# Reading a Binder Interface: Substitutions Against a Ferredoxin

The target is a ferredoxin from Haloferax, a member of a family of small iron–sulfur proteins that carry electrons. The binder is a 67-residue minibinder. Every structure and outcome here is computed, not measured: "better binding" means a model expects it, and nobody yet knows whether any of these designs binds.

Target sequence: MFEIEIDRDACDGIFACLTRDERFIEDDDGLATVDPNAAGVVSVSRDGDRVVATVDGDIDDANLAAKACPPNAIVIREAET

Starting design: SIRGVYREIYLKIKKIIEKHGGKESVLDRADELNHDLHYLWKNSNLSEEELKKIMFERFEKFVKEVN

Computed backbone of the complex, before any changes:
């Protein structure tokens, strides 16, 4: 299980992440977010400019999406038990 | 606007990736293009018009490289 954190203030709407991981979608403001209905997505929350998703699934595509993001708006954090 | 140009380039990149069946080498080149364009956008003193011109030129180079 891992977390996807998106900083909406840093996101420039480039959508490199959407090309790498299908769990990422465009929100109504033209910025990246996580689809709460995507496979493995446990929860998605937003507090202002911070989007945090908890995912039980493949971390490799999420890491590729984070690396693809030029402004580094995406952080992947592995959950510890 | 520059963000509008980025969105247009994203849609074009998505189509190119689909045309190549999601080939990883094409995805890697697309990542490089996106980083290159972002660096140009944030670190140049170019006019908006000149910046748009260069962004599309670099996109066309990407297309040639993957075809």

The starting design lays two helices on the target. From helix 1, binder R3 pairs with the target's acidic D12, Y6 rests on target I14, R7 forms a salt bridge with target E26, Y10 covers target F15, L18 and T19, and I17 touches T19. From helix 2, binder D28 and D31 form salt bridges with target R20, while L27 packs against that same arginine. Further along, N34 sits on target I14 and A16, H35 on A68 and P70, and H38 on I14, P70 and P71 with a hydrogen bond to D12. W41 and K42 finish the patch at D12. Helix 3 stays behind, away from the target.

Each trial changes the best design so far. A substitution is carried forward only if the result is a better predicted binder. Try to guess each outcome before reading on.

## Trial 1: H38L

Binder H38, on helix 2, becomes leucine. Can a purely nonpolar side chain serve here?

Result: H38L is predicted to impair binding, and the histidine stays. H38 hydrogen-bonds to target D12 and packs against I14, P70 and P71; the model finds no dependable placement for L38. A likely reason is that leucine cannot hydrogen-bond to the charged D12.

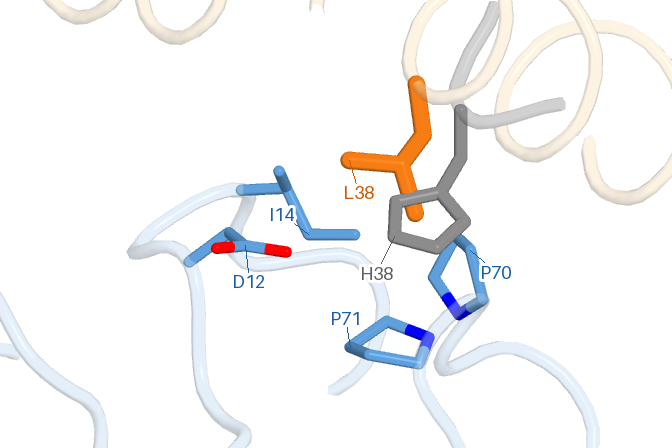
H38L, with the old side chain in gray, the new one in orange and target residues D12, I14, P70 and P71 in blue. These views use one predicted model apiece and draw its polar contacts as dashes; the text follows the consensus of the predictions, so the two can differ.

## Trial 2: N34L

Binder N34 lies one helical turn before H38. What happens when this small polar residue becomes leucine, which is similar in size but nonpolar?

Result: N34L scores far below the best design so far in predicted binding, so N34 remains. The asparagine packs on target I14 and A16, whereas L34 has no reliable modelled position. Losing polarity probably hurts, though the original contacts show only packing and do not prove it.

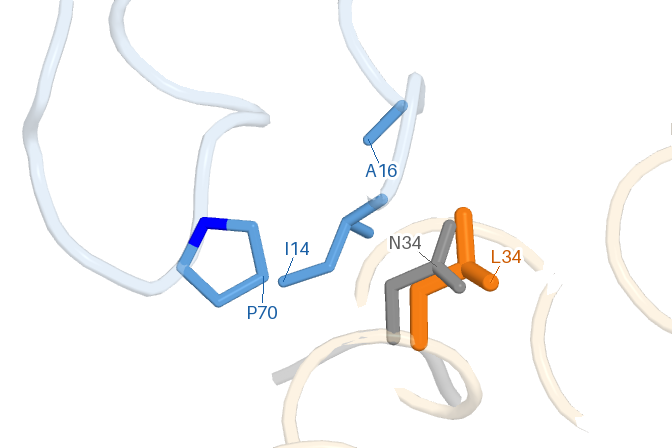
N34L, shown with target residues I14, A16 and P70.

## Trial 3: N34K

The same binder position now receives lysine, which is polar but longer and positively charged. Does that suit it better?

Result: Predicted affinity is lower, and N34K is not kept. Again the contacts with target I14 and A16 give way to an uncertain placement. Lysine's length and charge may fit poorly beside these small or nonpolar target residues, so polarity alone does not seem to be enough.

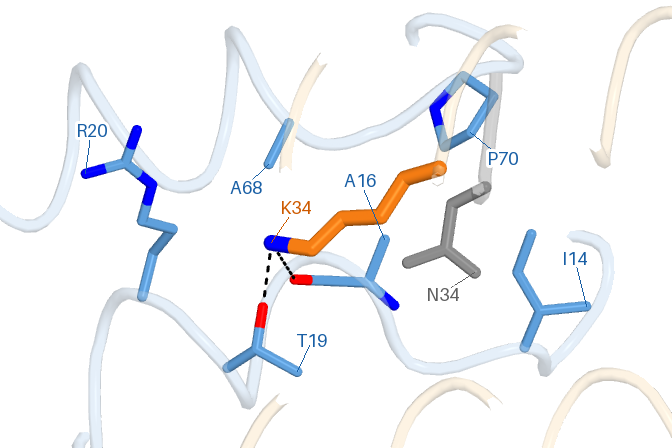
N34K, shown with target residues I14, A16, T19, R20, A68 and P70.

## Trial 4: K53R

Binder K53 is on helix 3, away from the target. Does exchanging one positive side chain for another matter there?

Result: K53R leaves predicted binding about where it was, and the best design so far is unchanged. Neither K53 nor R53 makes a lasting contact with the target. With charge preserved and no contact to alter, little difference is expected.

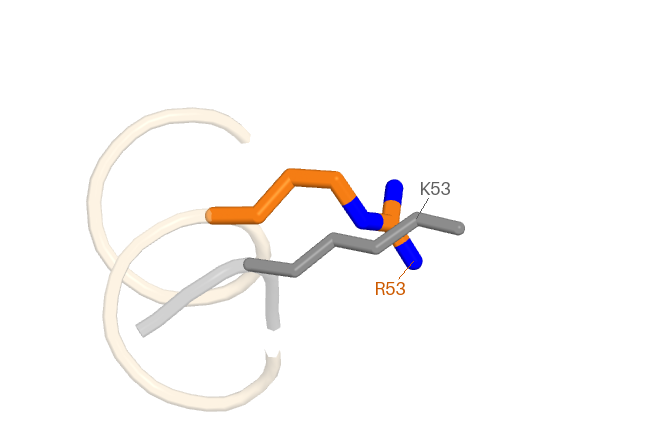
K53R, where no target residue is close enough to be drawn.

## Trial 5: H38N

Back at binder position 38, histidine becomes asparagine, which is smaller but still polar. Is that enough?

Result: H38N is computed to be roughly neutral, and H38 is retained. N38 still packs on target I14 and P70, but the hydrogen bond to D12 and the contact with P71 are gone. Compared with leucine, asparagine's polarity may be what makes it tolerable, even without that hydrogen bond.

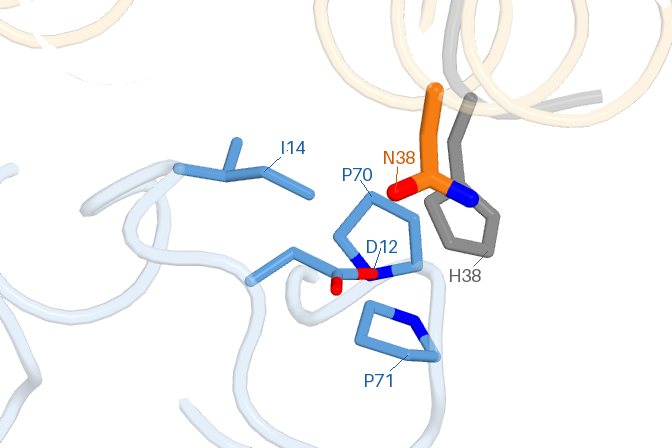
H38N, shown with target residues D12, I14, P70 and P71.

## Trial 6: D31Y + H38A

Two helix 2 residues change together: D31, facing target R20, becomes tyrosine, and H38 becomes alanine. Can the interface absorb both?

Result: The pair is a far poorer predicted binder and is dropped. D31 had a salt bridge with target R20 and packed on A68, while H38 had its contacts around D12 and the prolines. Neither replacement settles into a trustworthy position. Lost charge and lost side-chain bulk could both contribute, but the pair cannot separate them.

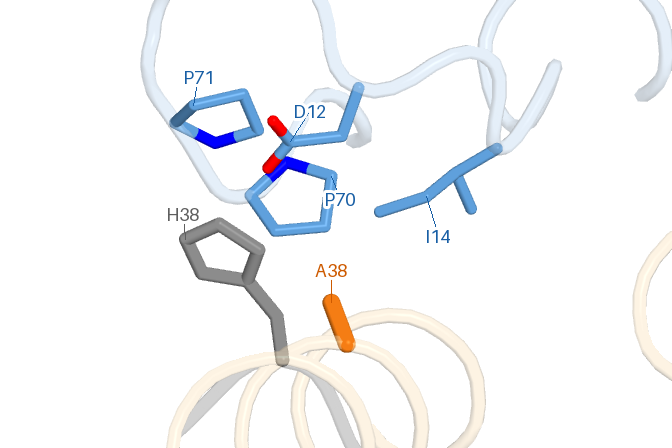
H38A from the double substitution, shown with target residues D12, I14, P70 and P71.

## Trial 7: I17L

Binder I17, on helix 1, becomes leucine, a nonpolar residue of the same size but different shape. Does the interface notice?

Result: I17L scores about level with the best design so far in predicted binding, so I17 stays. Both side chains pack on target T19. Binder L27 also gains T19, while N34 loses A16. The similar size and nonpolar character of the two residues fit the flat outcome.

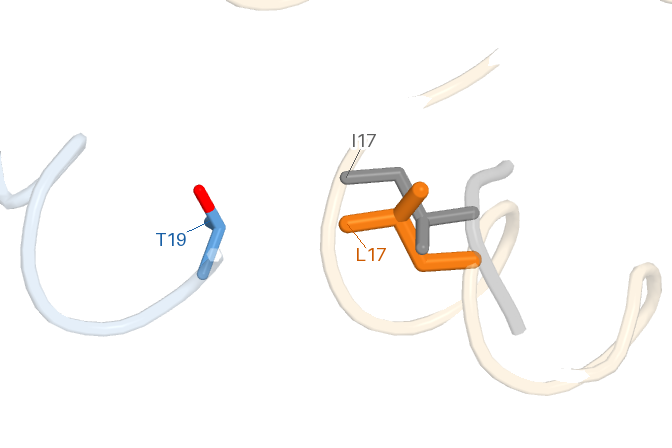
I17L, shown with target residue T19.

## Trial 8: H35P + K42R

On helix 2, H35 becomes proline and K42 becomes arginine. How does this pair fare?

Result: Predicted affinity is far lower, and neither substitution is carried forward. H35 had hydrogen-bonded to the backbone of target K67 and packed on A68 and P70; K42 had a salt bridge with D12. Both new residues lack a confident placement. Proline tends to disrupt helices, a plausible cause, but K42R was not tested alone.

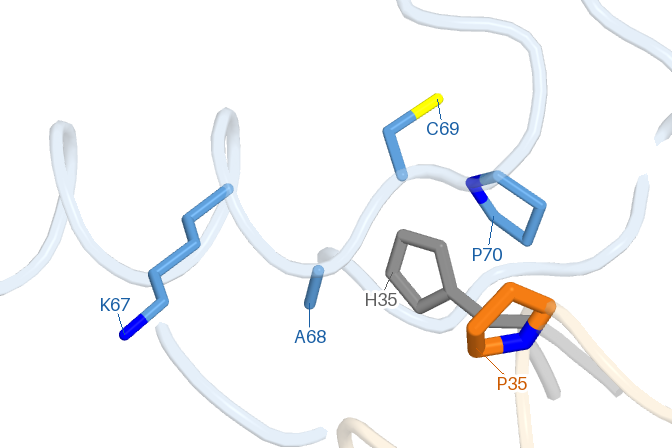
H35P from the double substitution, shown with target residues K67, A68, C69 and P70.

## Trial 9: D31S

Here binder D31 alone changes, to serine: smaller, polar and uncharged. Can it stand in for aspartate?

Result: D31S is computed to be strongly unfavorable, and D31 is restored. The aspartate's salt bridge with target R20 and its packing on A68 are replaced by no dependable pose. Serine has no negative charge to offer the arginine, which probably explains much of the loss.

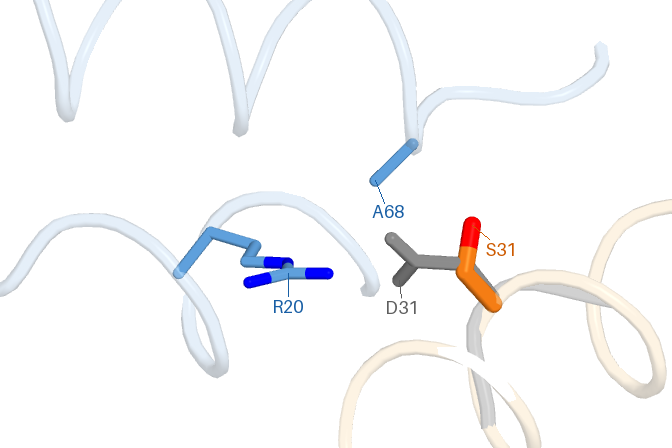
D31S, with the variant laid onto the earlier design's pose and target residues R20 and A68 shown.

## Trial 10: H35F + E48R

Binder H35 becomes phenylalanine, and E48 on helix 3 becomes arginine. What does the combination do?

Result: This pair is predicted to improve binding and becomes the best design so far. F35 keeps the packing on target A68 and P70 but gives up the hydrogen bond to the backbone of K67. Neither E48 nor R48 steadily touches the target. A larger nonpolar surface at position 35 may suit the alanine and proline, though the two substitutions were never separated.

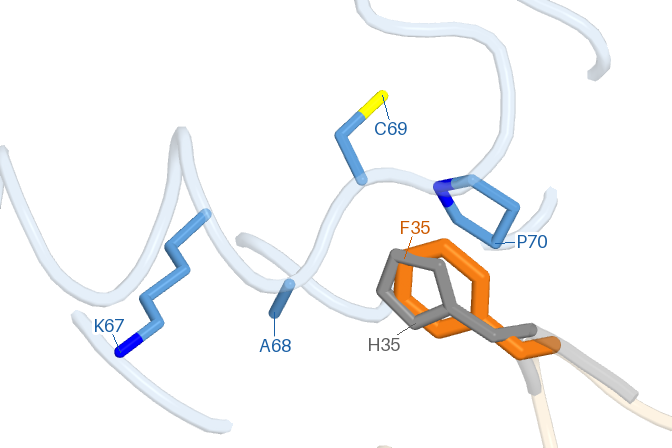
H35F from the double substitution, shown with target residues K67, A68, C69 and P70.

## Trial 11: D31E

Binder D31 becomes glutamate, with the same charge and a longer side chain. Is the charge sufficient?

Result: D31E is a far poorer predicted binder, and D31 stays. E31 keeps both the salt bridge with target R20 and the packing on A68. Elsewhere, however, Y10 loses L18 and T19, and R7 stops packing on E26. The extra length may shift how the helices sit, so negative charge alone appears insufficient.

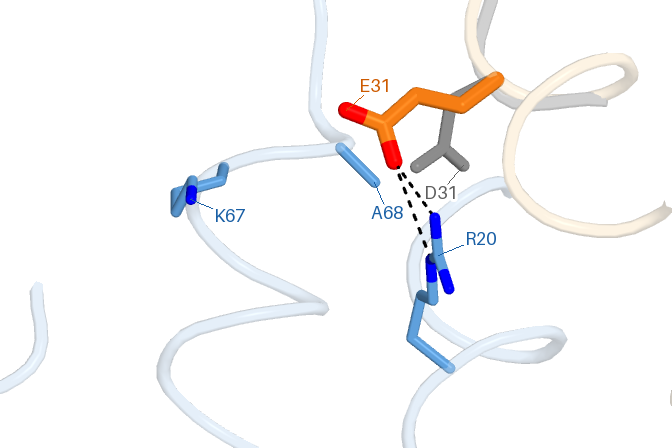
D31E, shown with target residues R20, K67 and A68.

## Trial 12: R3K + F35S

Near the start of helix 1, R3 becomes lysine; on helix 2, F35 becomes serine. Do these smaller changes in chemistry hold up?

Result: Together they impair predicted binding, and both are discarded. R3 had packed on target D12 and hydrogen-bonded to the backbone of C11, but K3 only grazes D12 and L31. F35 had packed on A68 and P70, while S35 has just a slight touch on P70. Less contact surface is a reasonable explanation, with the blame unassigned.

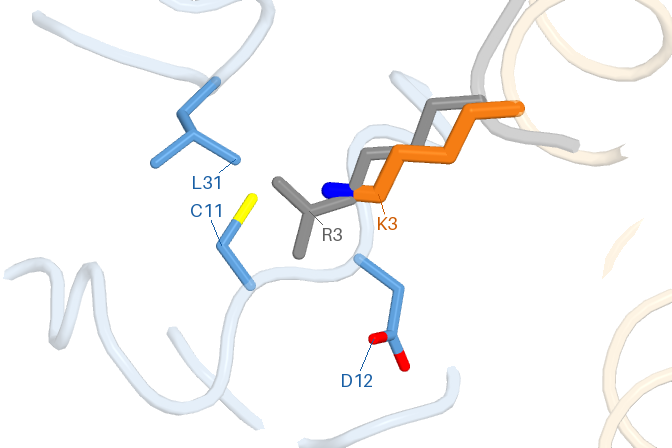
R3K from the double substitution, shown with target residues C11, D12 and L31.

## Trial 13: I13R

Binder I13, on helix 1, makes only a faint contact with target T19. What if it becomes a long, positively charged arginine?

Result: I13R is computed to be favorable and is carried forward. The R13 side chain hydrogen-bonds to the backbone of target I14. R3 also gains L31 and Y6 gains D12, although Y10 and I17 lose their packing on T19 and N34 loses A16. Arginine's hydrogen-bonding ability probably outweighs those losses.

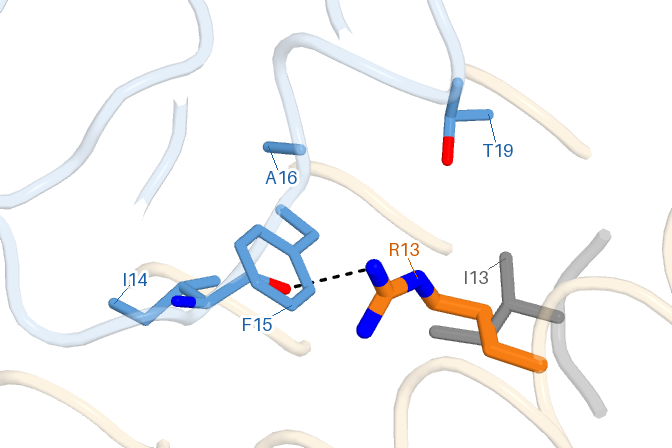
I13R, shown with target residues I14, F15, A16 and T19.

## Trial 14: I17P + K42I

On helix 1, I17 becomes proline; on helix 2, K42 becomes isoleucine. Can the binder accommodate both?

Result: The pair falls far below the best design so far in predicted binding and is rejected. I17 had only a light contact with target T19, and K42 a salt bridge with D12; neither new residue has a clear position. Proline within a helix is a likely problem, and isoleucine cannot replace lysine's charge, but the shares are unknown.

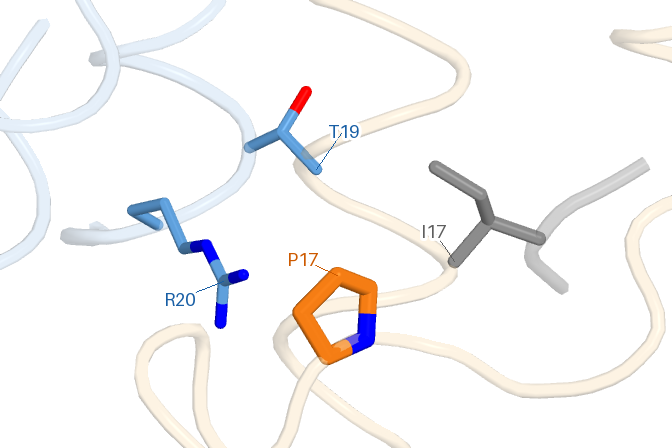
I17P from the double substitution, with the variant laid onto the earlier design's pose and target residues T19 and R20 shown.

## Trial 15: H38W

Binder H38 becomes tryptophan, a much larger aromatic residue. Does more surface help?

Result: Predicted affinity drops sharply, and H38 remains. Yet W38 hydrogen-bonds to target D12 and packs on D12, I14, P70 and P71, more than H38 does in this design. R3 loses L31 and Y6 loses D12. The local contacts do not explain the size of the drop; tryptophan's bulk may disturb the surrounding fit.

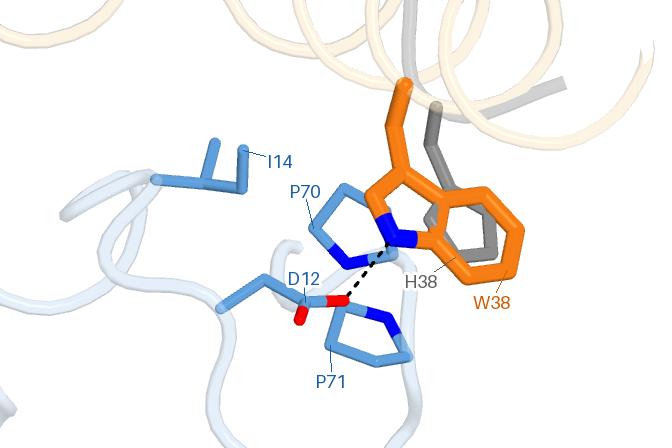
H38W, shown with target residues D12, I14, P70 and P71.

## Trial 16: D31Y

The tyrosine at binder position 31 now appears without any change at H38. How does it do alone?

Result: D31Y is predicted to impair binding severely, so the aspartate is kept. Y31 packs on target A68 but has no salt bridge with R20, and binder E24 and D28 lose theirs as well. An uncharged aromatic ring seems unable to replace the negative charge facing this arginine.

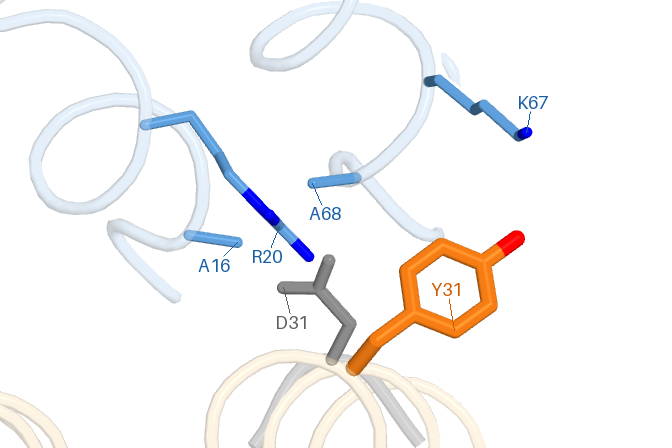
D31Y, shown with target residues A16, R20, K67 and A68.

## Trial 17: Y6W

Binder Y6, on helix 1, packs on target D12 and I14. What does a larger aromatic side chain do here?

Result: Y6W is a far better predicted binder and becomes the best design so far. W6 keeps I14 but gives up D12, which W41 now covers; Y10 and I17 regain T19. Tryptophan's larger aromatic surface probably suits the nonpolar I14, though these modest contact changes do not fully account for so large a gain.

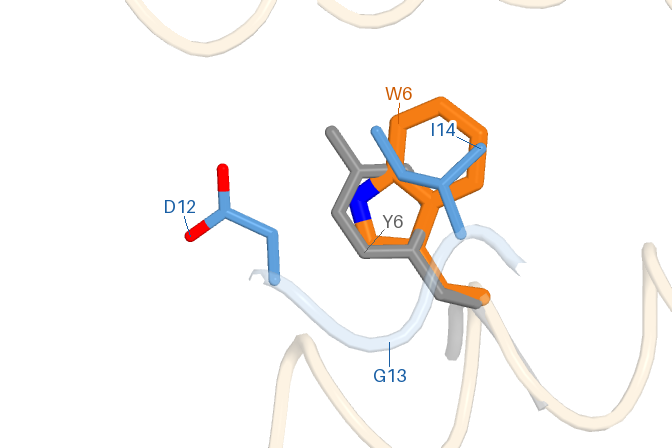
Y6W, shown with target residues D12, G13 and I14.

## Trial 18: D31Q

Binder D31 becomes glutamine, which is polar, uncharged and longer. Can a hydrogen bond replace a salt bridge?

Result: D31Q scores below the best design so far in predicted binding and is not adopted. Q31 hydrogen-bonds to target R20 and still packs on A68, but Y10 and I17 lose T19. The missing negative charge is the likely weakness.

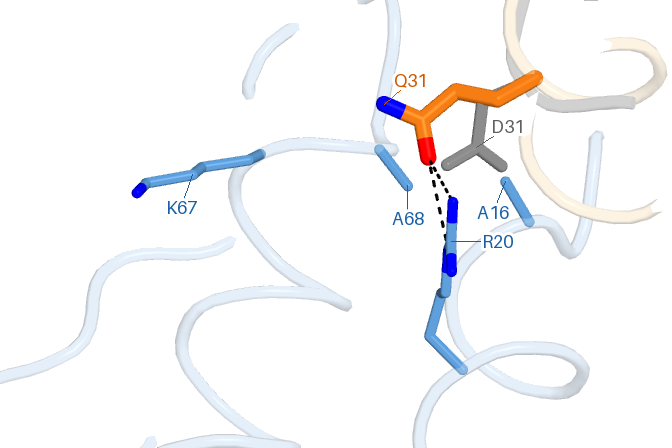
D31Q, shown with target residues A16, R20, K67 and A68.

## Trial 19: Y10R

Binder Y10, on helix 1, packs on target F15, L18 and T19. Would an arginine do better beside them?

Result: Y10R is computed to be unfavorable, and Y10 stays. R10 gains a salt bridge with target E26 and still packs on F15, but loses L18 and T19; I17 loses T19 too. A charged side chain probably covers this largely nonpolar patch less well than an aromatic one.

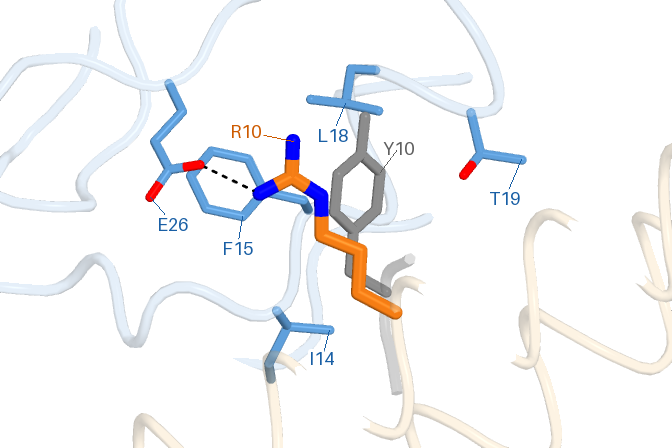
Y10R, shown with target residues I14, F15, L18, T19 and E26.

## The best design overall

The design from trial 17 finishes as the best, carrying Y6W, I13R, H35F and E48R. It is predicted to bind far better than the starting design, with a confidently modelled interface.

Final design: SIRGVWREIYLKRKKIIEKHGGKESVLDRADELNFDLHYLWKNSNLSREELKKIMFERFEKFVKEVN

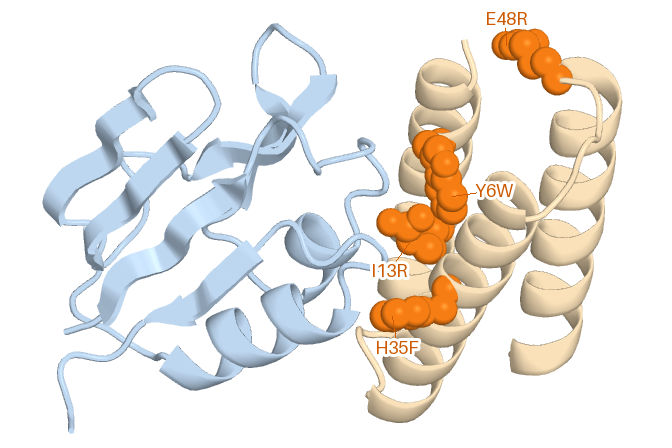
The whole final complex, with the target in pale blue, the binder in pale orange and the side chains that differ from the start as orange spheres.

## What this target wants from a binder

The predictions favor aromatic side chains on helix 1 over the target's nonpolar patch: tryptophan at position 6 against I14, and tyrosine at 10 against F15, L18 and T19. Between them, arginine at 13 can hydrogen-bond to the backbone of I14 and F15. Position 17 accepts isoleucine or leucine; proline there came only in a failed pair.

On helix 2, the clearest demand is aspartate at 31, facing target R20. Serine, tyrosine, glutamine and even glutamate all score lower, so both charge and length seem to matter. E24 and D28 add negative charge toward the same arginine. Position 34 favors asparagine over leucine or lysine. Position 38 favors histidine, tolerates asparagine, and does poorly with leucine or tryptophan.

Phenylalanine at 35 looks suited to A68 and P70, but it arrived with E48R, so its own contribution remains unproven. Arginine at 3 and lysine at 42 suit the acidic D12 on charge grounds, yet their replacements were tested only in pairs. The predictions advise against removing the negative charge at 31, putting a charge at 10, or judging a substitution by its local contacts alone: D31E and H38W keep theirs and still score far lower.